Designing a minibinder against a ChrR-like cupin domain

The target is a ChrR-like cupin domain-containing protein from Pseudomonadota: MLKASIFLSALFLAAQAASAAEVGSNVAPLSFGKDQTIVDIGKAVWGPLKVEGLPEGGEIAVLRGDLSKGDAEVLLRFPPGYVVPNHSHTSDEVYLWLSGAFTLVAHDGTRTAFNGPAYISFPGNAPPHGLECGASAPCVLYLKYSRPFDIQYFPEPPPKR

The starting binder has 63 residues: DLEEFYIAVMKEFDARGIRIKRFVEVEYDDKGRYVAIVVDVAGNYYEATHIGPDRVRVRQIKR

Computed backbone of the complex, before any changes:
Amino acid sequence: MLKASIFLSALFLAAQAASAAEVGSNVAPLSFGKDQTIVDIGKAVWGPLKVEGLPEGGEIAVLRGDLSKGDAEVLLRFPPGYVVPNHSHTSDEVYLWLSGAFTLVAHDGTRTAFNGPAYISFPGNAPPHGLECGASAPCVLYLKYSRPFDIQYFPEPPPKR
Amino acid sequence: DLEEFYIAVMKEFDARGIRIKRFVEVEYDDKGRYVAIVVDVAGNYYEATHIGPDRVRVRQIKR
């Protein structure tokens, strides 16, 4: 009969409202895949950070990828008192500052000090910014680039009018 | 403002595929506009003038 067909169709539509898969559940657990990269950071392989315009004494450890090709993840280690001058990149830049006190220096000279870990994200072509590792201990940070590495430097600003 | 100018210059050079090494100097012209001298990674020099909030005029120069 026509009424029974309509009710059957409604029951079929109600069955389509079954729950969506939950990430990390027994139904849809998190997957690490087959191409994982797993690094004990305590055993990272450090080499010299050599970038024109940066002071000597910085160190780099590659976690994944190649900075010259983009989509790279690295650790940086700065000696105490290390200064990264005002700069910017064409790439989006993600930092996770893991240890050591540091100061962010905005282009206008505003200084923001941090004593603990911090997350910092700069879009590509962000306004100029600087970084200073504190004098007491080395700084260690994670860094992710989406594009091939570049760096652009800036002069002291002219006096405001 | 100066941040607006820097962003406009960086975006224009990025769009042209010109990789900036350094902003050599930034000054005002006689019309009160920001003007930068910029060098690229190949050693070419440019003059960039702030002609609108998100717009610059770029001219390659001899230095």
């Amino acid at each position: 009969m026509l009424k029974a067909s309509i009710f059957l169709s409604a029951l079929f539509l109600a069955a389509q409202a079954a729950s969506a898969a939950e990430v990390g559940s027994n139904v849809a657990p998190l997957s690490f895949g087959k191409d994982q990269t797993i690094v004990d950071i305590g055993k990272a392989v450090w080499g010299p950070l050599k970038v024109e315009g940066l002071p000597e004494g910085g160190e780099i450890a590659v976690l994944r990828g190649d900075l010259s090709k983009g989509d790279a993840e690295v650790l940086l280690r700065f000696p105490p008192g290390y200064v990264v001058p005002n700069h910017s990149h064409t790439s989006d830049e993600v930092y996770l500052w893991l240890s050591g006190a540091f100061t962010l220096v905005a282009h206008d000279g505003t200084r923001t000090a941090f004593n603990g870990p911090a997350y910092i994200s700069f879009p590509g072509n962000a306004p100029p910014h600087g970084l200073e590792c504190g004098a007491s201990a080395p700084c260690v940070l994670y860094l992710k680039y989406s594009r091939p590495f570049d760096i652009q430097y800036f002069p002291e600003p002219p006096p405001k009018r | 403002d100066l941040e607006e100018f820097y962003i406009a210059v960086m975006k224009e050079f990025d769009a042209r595929g010109i990789r900036i090494k350094r902003f050599v100097e930034v000054e005002y012209d006689d019309k009160g506009r920001y003007v930068a001298i910029v060098v690229d990674v190949a050693g070419n020099y440019y003059e960039a003038t702030h002609i609108g909030p998100d717009r610059v005029r770029v001219r390659q120069i001899k230095r």

The site is made of target loops. The binder's first helix lies across His107, Asn125, Pro127, Pro128 and Phe154 and reaches Thr90 and Arg147, while its first strand pairs with the backbone of the target's Tyr153, near Glu52. All structures and binding outcomes here come from computation, not experiment. Every replacement is made in the current lead, initially the starting binder.

1. The first candidate combines Glu3→Arg and Tyr6→Leu in the helix. Glu3 touches the target's Pro127, and Tyr6 lies against its His107, Pro128 and Phe154. The pair may render the binder far less potent. Arg3 reaches His107 as well as Pro127, while Leu6 keeps only Pro128 and Phe154. Losing the broad aromatic ring could be the cost, but the charge reversal cannot be excluded.

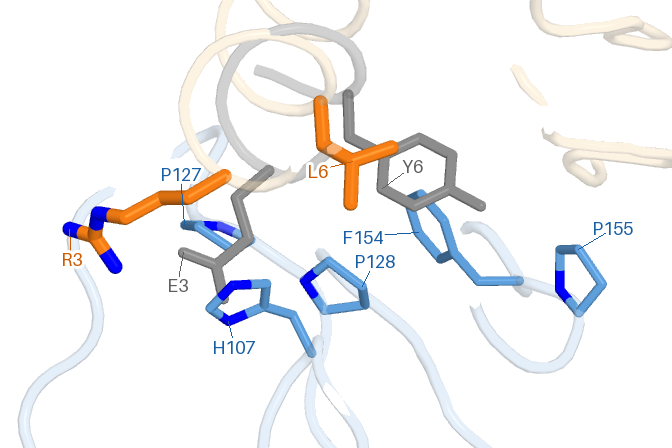
Tyr6→Leu and Glu3→Arg near the target's His107, Pro127, Pro128 and Phe154, with old side chains gray, new ones orange and target residues blue. Throughout, dashed lines are the polar contacts of just the one model drawn; the description keeps to bonds found in a majority of the models.

2. Tyr6→Arg replaces the same ring, and Ile20→Asp changes a loop residue resting on the target's Gln152. This is likely a major setback. The model finds no reliable placement for the binder, so new contacts cannot be read. Both replacements put charge where an uncharged side chain covered the target, and either could be responsible.

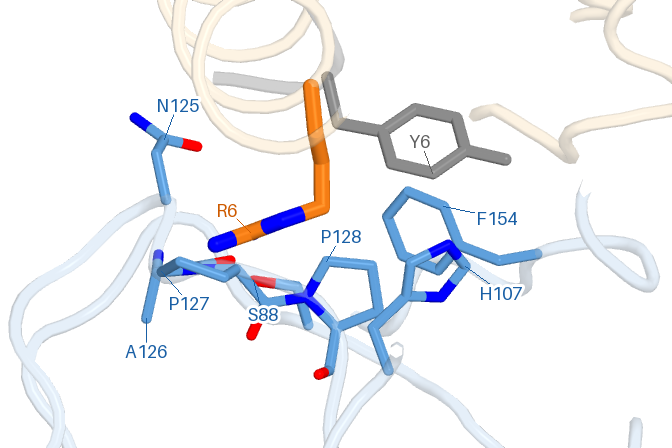
Tyr6→Arg, overlaid on the earlier pose, beside the target's His107, Pro128 and Phe154.

3. Glu3→Met alters the contact with the target's Pro127. It comes with Asp14→Thr, where the aspartate touches the target's Thr90, hydrogen-bonds to Asn125 and forms a salt bridge with Arg147. Relative to the current lead, this candidate is predicted to be a much poorer binder. Its docking is uncertain. Threonine cannot form the salt bridge, a plausible cause that this pair does not isolate.

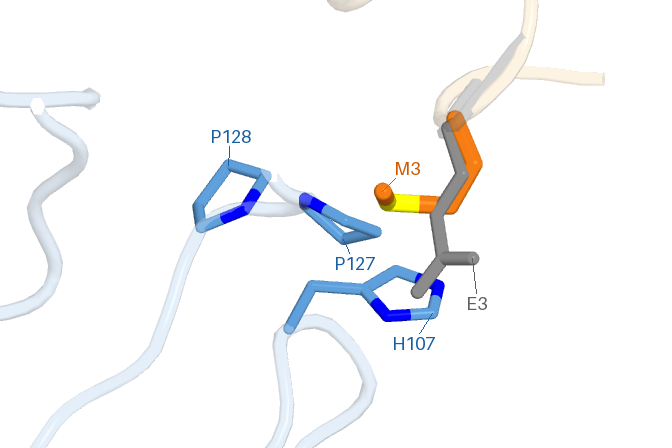
Glu3→Met near the target's His107, Pro127 and Pro128.

4. Ile7→Met and Ile20→Phe change the residues touching the target's Pro127 and Gln152, respectively. Modeling suggests a large loss of affinity, with no trustworthy binding arrangement. Both positions stay hydrophobic, so the trouble may be the shape of the longer or bulkier side chains.

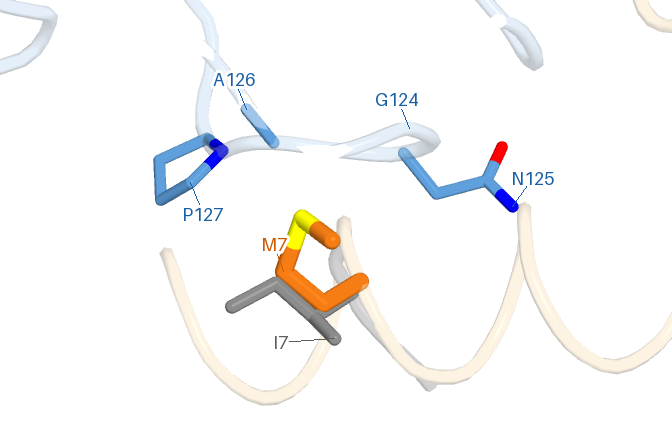
Ile7→Met, superimposed on the earlier pose, beside the target's Asn125, Ala126 and Pro127.

5. Met10→Thr shortens a helix residue spanning the target's Asn125, Gln152 and Phe154, while Asp14→Glu lengthens the acid facing Arg147. If both are made, the binder is expected to bind worse. Thr10 reaches only Asn125. Glu14 keeps the hydrogen bond and salt bridge but leaves Thr90. Since the polar links survive, poorer packing is the likelier explanation.

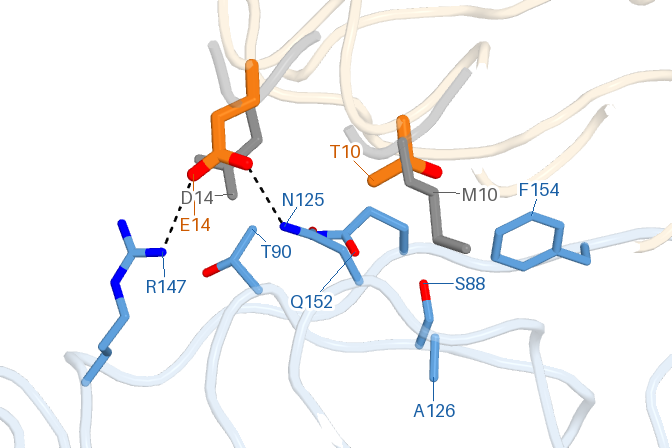
Met10→Thr and Asp14→Glu among the target's Thr90, Asn125, Arg147, Gln152 and Phe154.

6. Lys21→Gln and Arg22→Asp sit in the first strand. Lys21 forms a salt bridge with the target's Glu52 and a backbone hydrogen bond with Tyr153, against which Arg22 rests. Together they may make the binder far less potent. No dependable complex emerges. Removing positive charge and adding an acid near Glu52 could be electrostatically unfavorable.

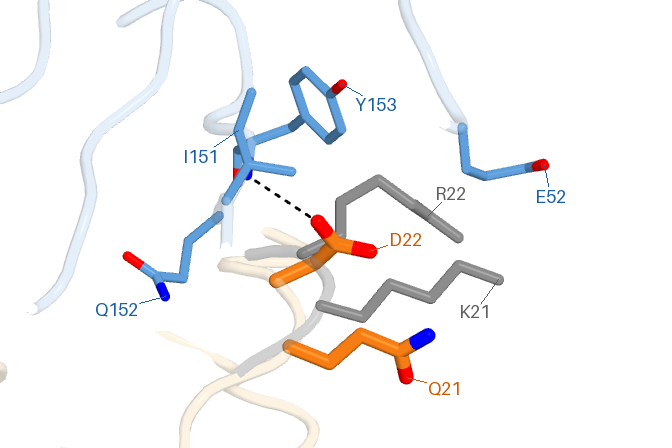
Lys21→Gln and Arg22→Asp beside the target's Glu52 and Tyr153.

7. Tyr6→Val and Ile7→Trp change neighboring helix residues, the first covering the target's His107, Pro128 and Phe154, the second touching Pro127. This is likely a severe setback. The binder's position is again poorly defined. Valine may leave a gap where the ring sat, and tryptophan may crowd the Pro127 loop.

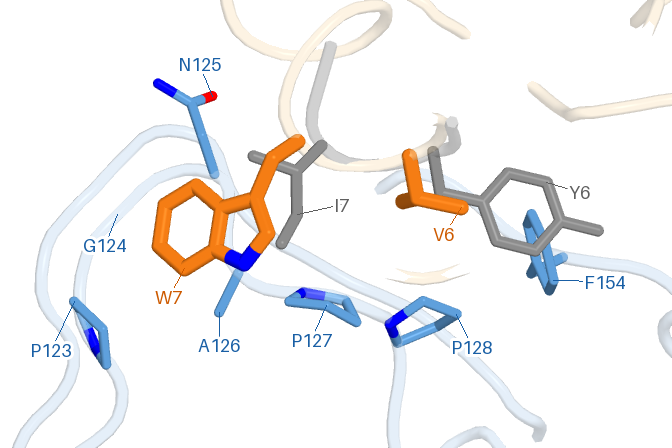
Tyr6→Val and Ile7→Trp against the target's Asn125 to Pro128 loop and Phe154.

8. Glu3→Leu, at the target's Pro127, is paired with Lys21→Phe, at the salt bridge to Glu52. The predicted result is a binder about equivalent to the current lead, and it is not kept. Leu3 touches His107 and Pro127, and Phe21 lies against Glu52 and Tyr153 with its backbone hydrogen bond intact. The salt bridge appears replaceable here, perhaps because new packing compensates.

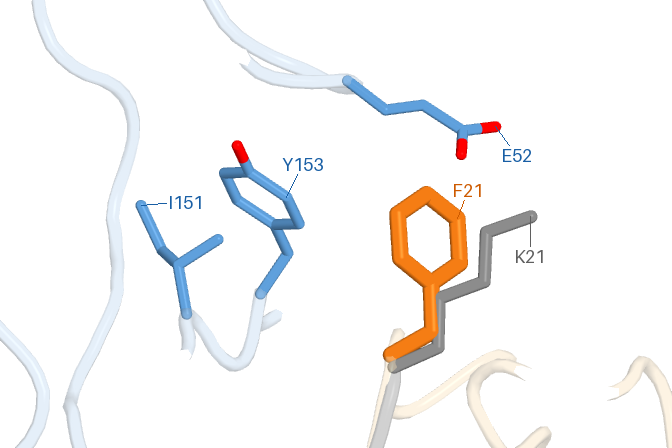
Lys21→Phe beside the target's Glu52, Ile151 and Tyr153.

9. Ile7→Val trims a single carbon from the side chain touching the target's Pro127. Modeling suggests that the binder gains affinity, and this candidate becomes the current lead. Val7 still touches Pro127, and the binder's Met10 now also reaches the target's Ser88. The smaller side chain may let the helix settle more closely, consistent with the poor showing of the pairs containing Met7 or Trp7.

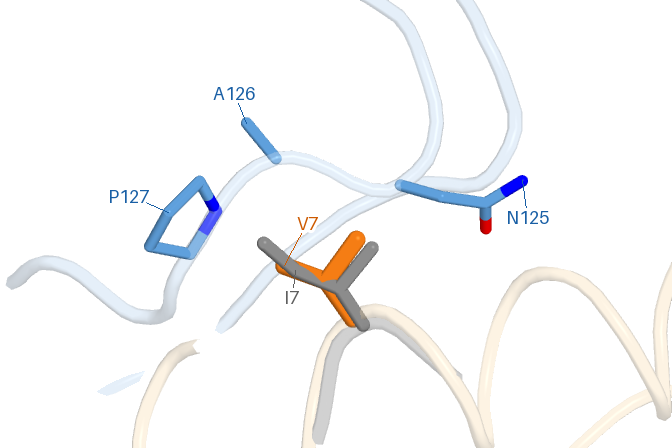
Ile7→Val beside the target's Asn125, Ala126 and Pro127.

10. Asp14→Asn neutralizes the residue that meets the target's Thr90, Asn125 and Arg147, leaving its size almost unchanged. If this is made, the binder is predicted to bind much worse. Asn14 holds no lasting contact with the target, and the binder's Met10 loses the target's Ser88 and Gln152. The negative charge probably anchors this part of the helix to Arg147.

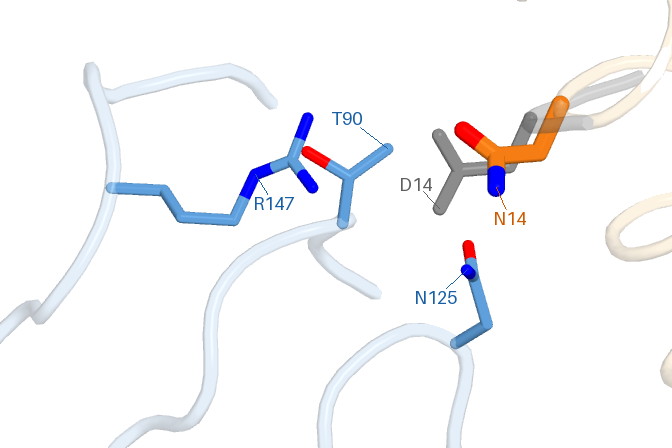
Asp14→Asn facing the target's Thr90, Asn125 and Arg147.

11. Leu2→Ala shrinks a residue at the start of the helix that touches the target's Pro157. It may render the binder less potent. Ala2 still reaches Pro157, but the binder's Lys21 loses both its salt bridge to Glu52 and its backbone bond to Tyr153, and Asp14 leaves the target's Thr90. The binder seems to shift as a whole, for reasons the local contacts do not explain.

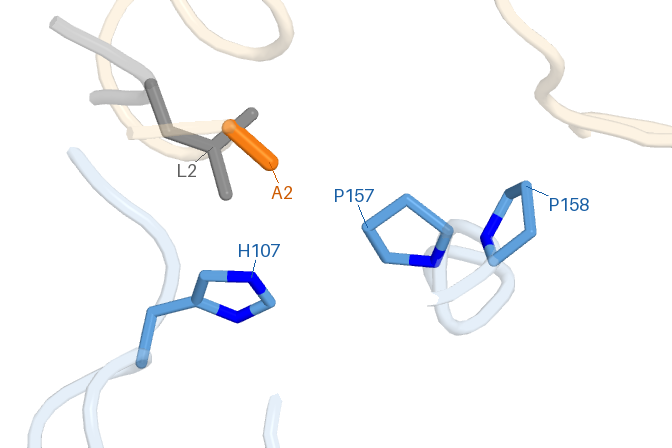
Leu2→Ala near the target's His107, Pro157 and Pro158.

12. Met10→Tyr puts a ring where methionine fits among the target's Ser88, Asn125, Gln152 and Phe154. This is likely a setback. Tyr10 touches Asn125, Ala126 and Phe154 and hydrogen-bonds to Gln152, but the binder's Asp14 loses its hold on Thr90 and Asn125. The rigid ring may gain its own hydrogen bond by displacing this neighbor.

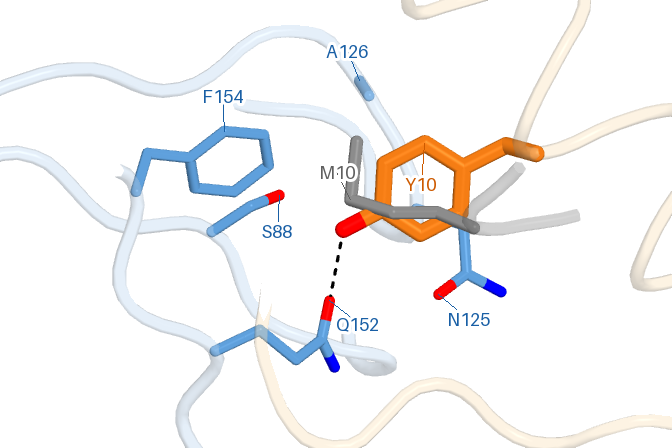
Met10→Tyr among the target's Ser88, Asn125, Ala126, Gln152 and Phe154.

13. Val7→Ser and Arg22→Val change the residues resting on the target's Pro127 and Tyr153, respectively. Relative to the current lead, the pair makes a poorer predicted binder. Val22 keeps its contact, whereas Ser7 only grazes Asn125 and Pro127. Serine may be too small and polar to cover the proline, though Val22 could contribute.

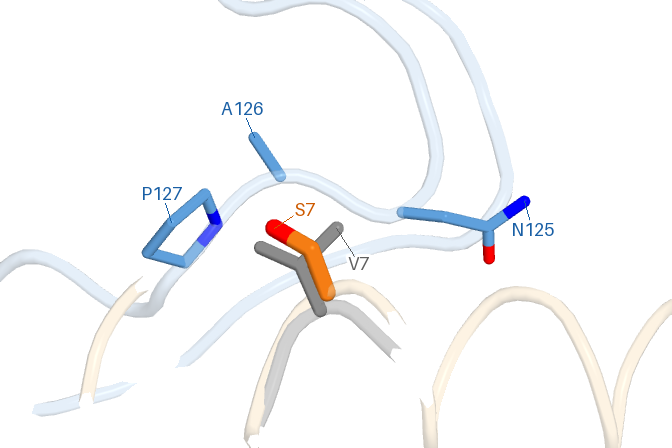
Val7→Ser beside the target's Asn125, Ala126 and Pro127.

14. Arg22→Tyr, against the target's Tyr153, comes with Tyr34→Phe in the third strand, which just brushes the target's Pro158. Modeling suggests that the binder loses affinity. Both new rings make the same contacts as their predecessors, so the contacts offer no clear reason.

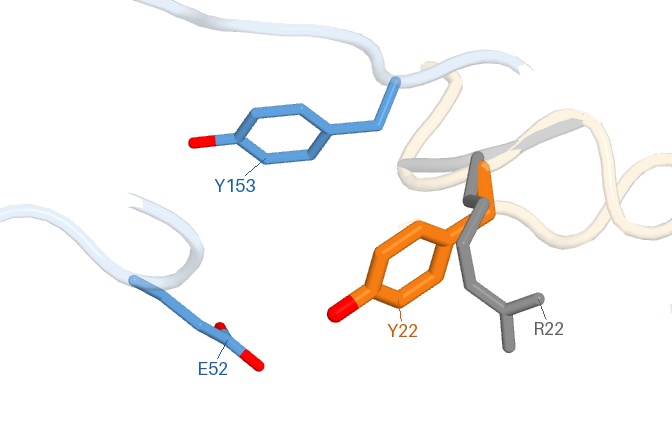
Arg22→Tyr near the target's Glu52 and Tyr153.

15. Arg22→Ala removes most of the side chain lying against the target's Tyr153. If this is made, the binder is expected to bind about equally well, and the current lead stays. Ala22 still touches Tyr153. The contact probably needs only atoms near the backbone, with little contribution from arginine's charge.

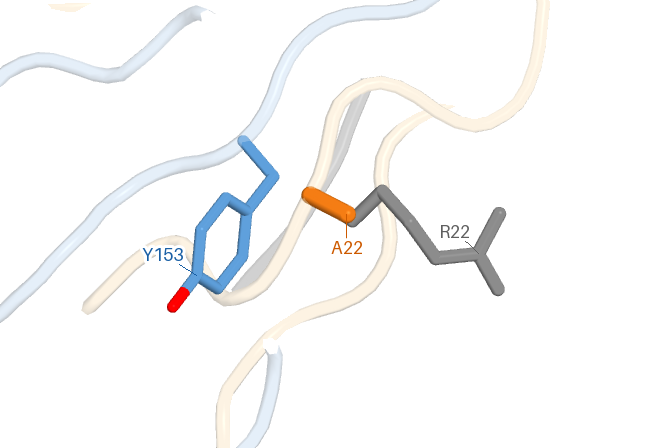
Arg22→Ala beside the target's Tyr153.

16. Val9→Thr changes a helix residue with no persistent target contact. Tyr28→Lys changes a second-strand residue that touches the target's Pro158 and Arg161 and hydrogen-bonds to the backbone of Pro159. The pair may render the binder more potent, and both are carried forward. Neither new residue holds onto the target, but the binder's Glu3 gains a hydrogen bond to His107 and its Val26 meets Pro155, while Leu2 leaves Pro157 and Tyr6 leaves His107. Letting go of the target's tail may allow better seating, though neither replacement can be credited alone.

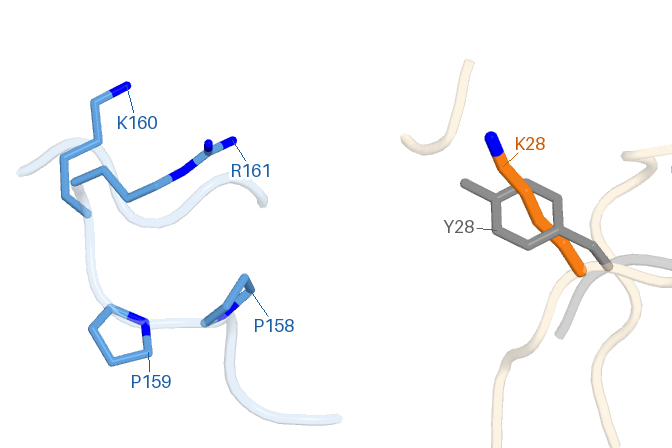
Tyr28→Lys near the target's Pro158, Pro159, Lys160 and Arg161.

17. Phe23→Asp changes a first-strand residue that lies against the target's Phe154 and makes a backbone hydrogen bond with Tyr153. This is likely a major setback. Both contacts persist with Asp23, so the cost presumably lies in chemistry: a carboxylate pressed against an aromatic ring gives up water without gaining a charged partner.

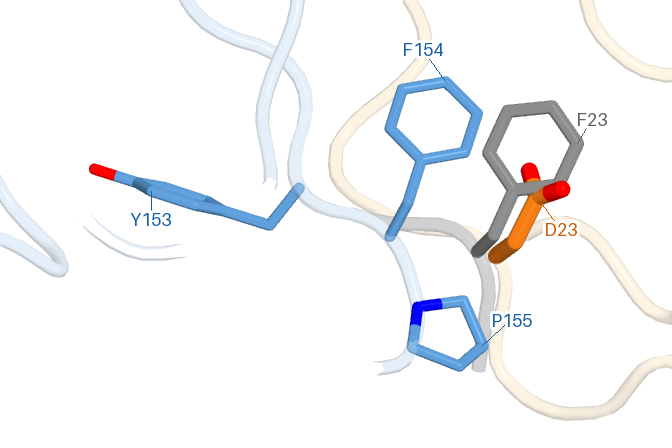
Phe23→Asp beside the target's Tyr153, Phe154 and Pro155.

18. Leu2→Thr changes a residue now without a steady target partner, and Phe23→Met changes the one against Tyr153 and Phe154. Relative to the current lead, the candidate is predicted to be a better binder, and both replacements are kept. Thr2 skims His107, Met23 preserves the backbone bond and the Phe154 contact, and the binder's Met10 extends to the target's Pro128. Flexible, nonpolar methionine may fit more comfortably, but its effect cannot be separated from that of Thr2.

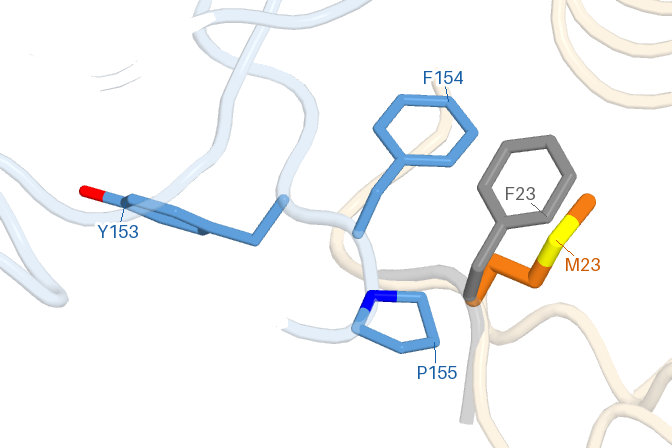
Phe23→Met beside the target's Tyr153, Phe154 and Pro155.

19. Asp14→Phe and Lys21→Tyr replace the residues forming salt bridges with the target's Arg147 and Glu52. Modeling suggests a large loss of affinity. Phe14 merely leans against Arg147, with the Thr90 and Asn125 contacts gone, while Tyr21 touches Glu52 and Tyr153 and keeps the backbone bond. Since a ring at position 21 is tolerated in candidate 8, losing Asp14 is the likelier cause.

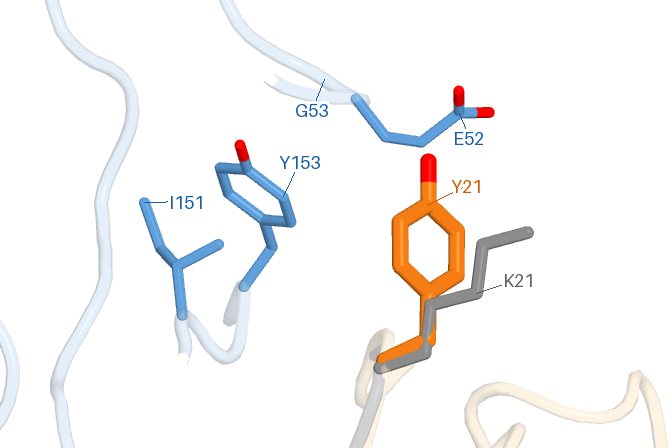
Lys21→Tyr beside the target's Glu52, Ile151 and Tyr153.

The best design is candidate 18, carrying Leu2→Thr, Ile7→Val, Val9→Thr, Phe23→Met and Tyr28→Lys. It is predicted to bind far better than the starting binder, with a confidently modeled interface. Its sequence is: DTEEFYVATMKEFDARGIRIKRMVEVEKDDKGRYVAIVVDVAGNYYEATHIGPDRVRVRQIKR

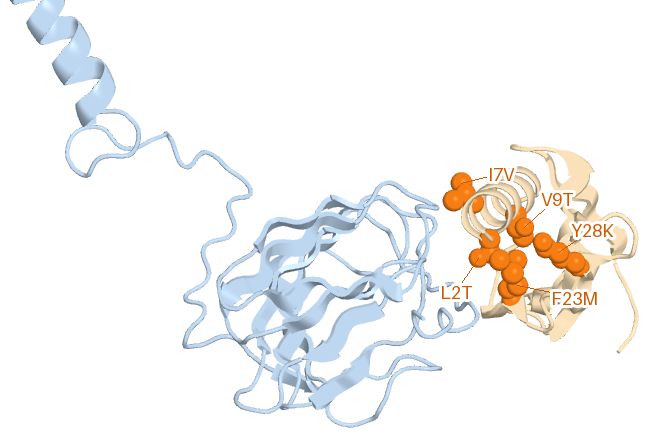
The final complex, with the target pale blue, the binder pale orange and side chains that differ from the start shown as orange spheres.

The predictions favor a binder that lays a helix across this target's loops and pairs a strand with Tyr153. On the helix, they favor aspartate at position 14, facing the target's Arg147, Asn125 and Thr90, and flexible methionine at 10, reaching Ser88, Asn125, Pro128, Gln152 and Phe154. Position 7 does best with a small hydrophobic valine against Pro127. Tyrosine at 6 and isoleucine at 20 seem worth keeping, although each is only ever changed alongside another residue.

On the strand, positions 21 and 23 supply the backbone hydrogen bonds, and 23 needs a nonpolar side chain, methionine or phenylalanine, against the target's Phe154. There appears to be some freedom at 3 and 21, alanine suffices at 22, and the grip of position 28 on the target's tail looks dispensable. The predictions argue against neutralizing position 14, placing an acid at 23, putting tyrosine at 10 or alanine at 2, and, less certainly, making position 7 bulky or polar.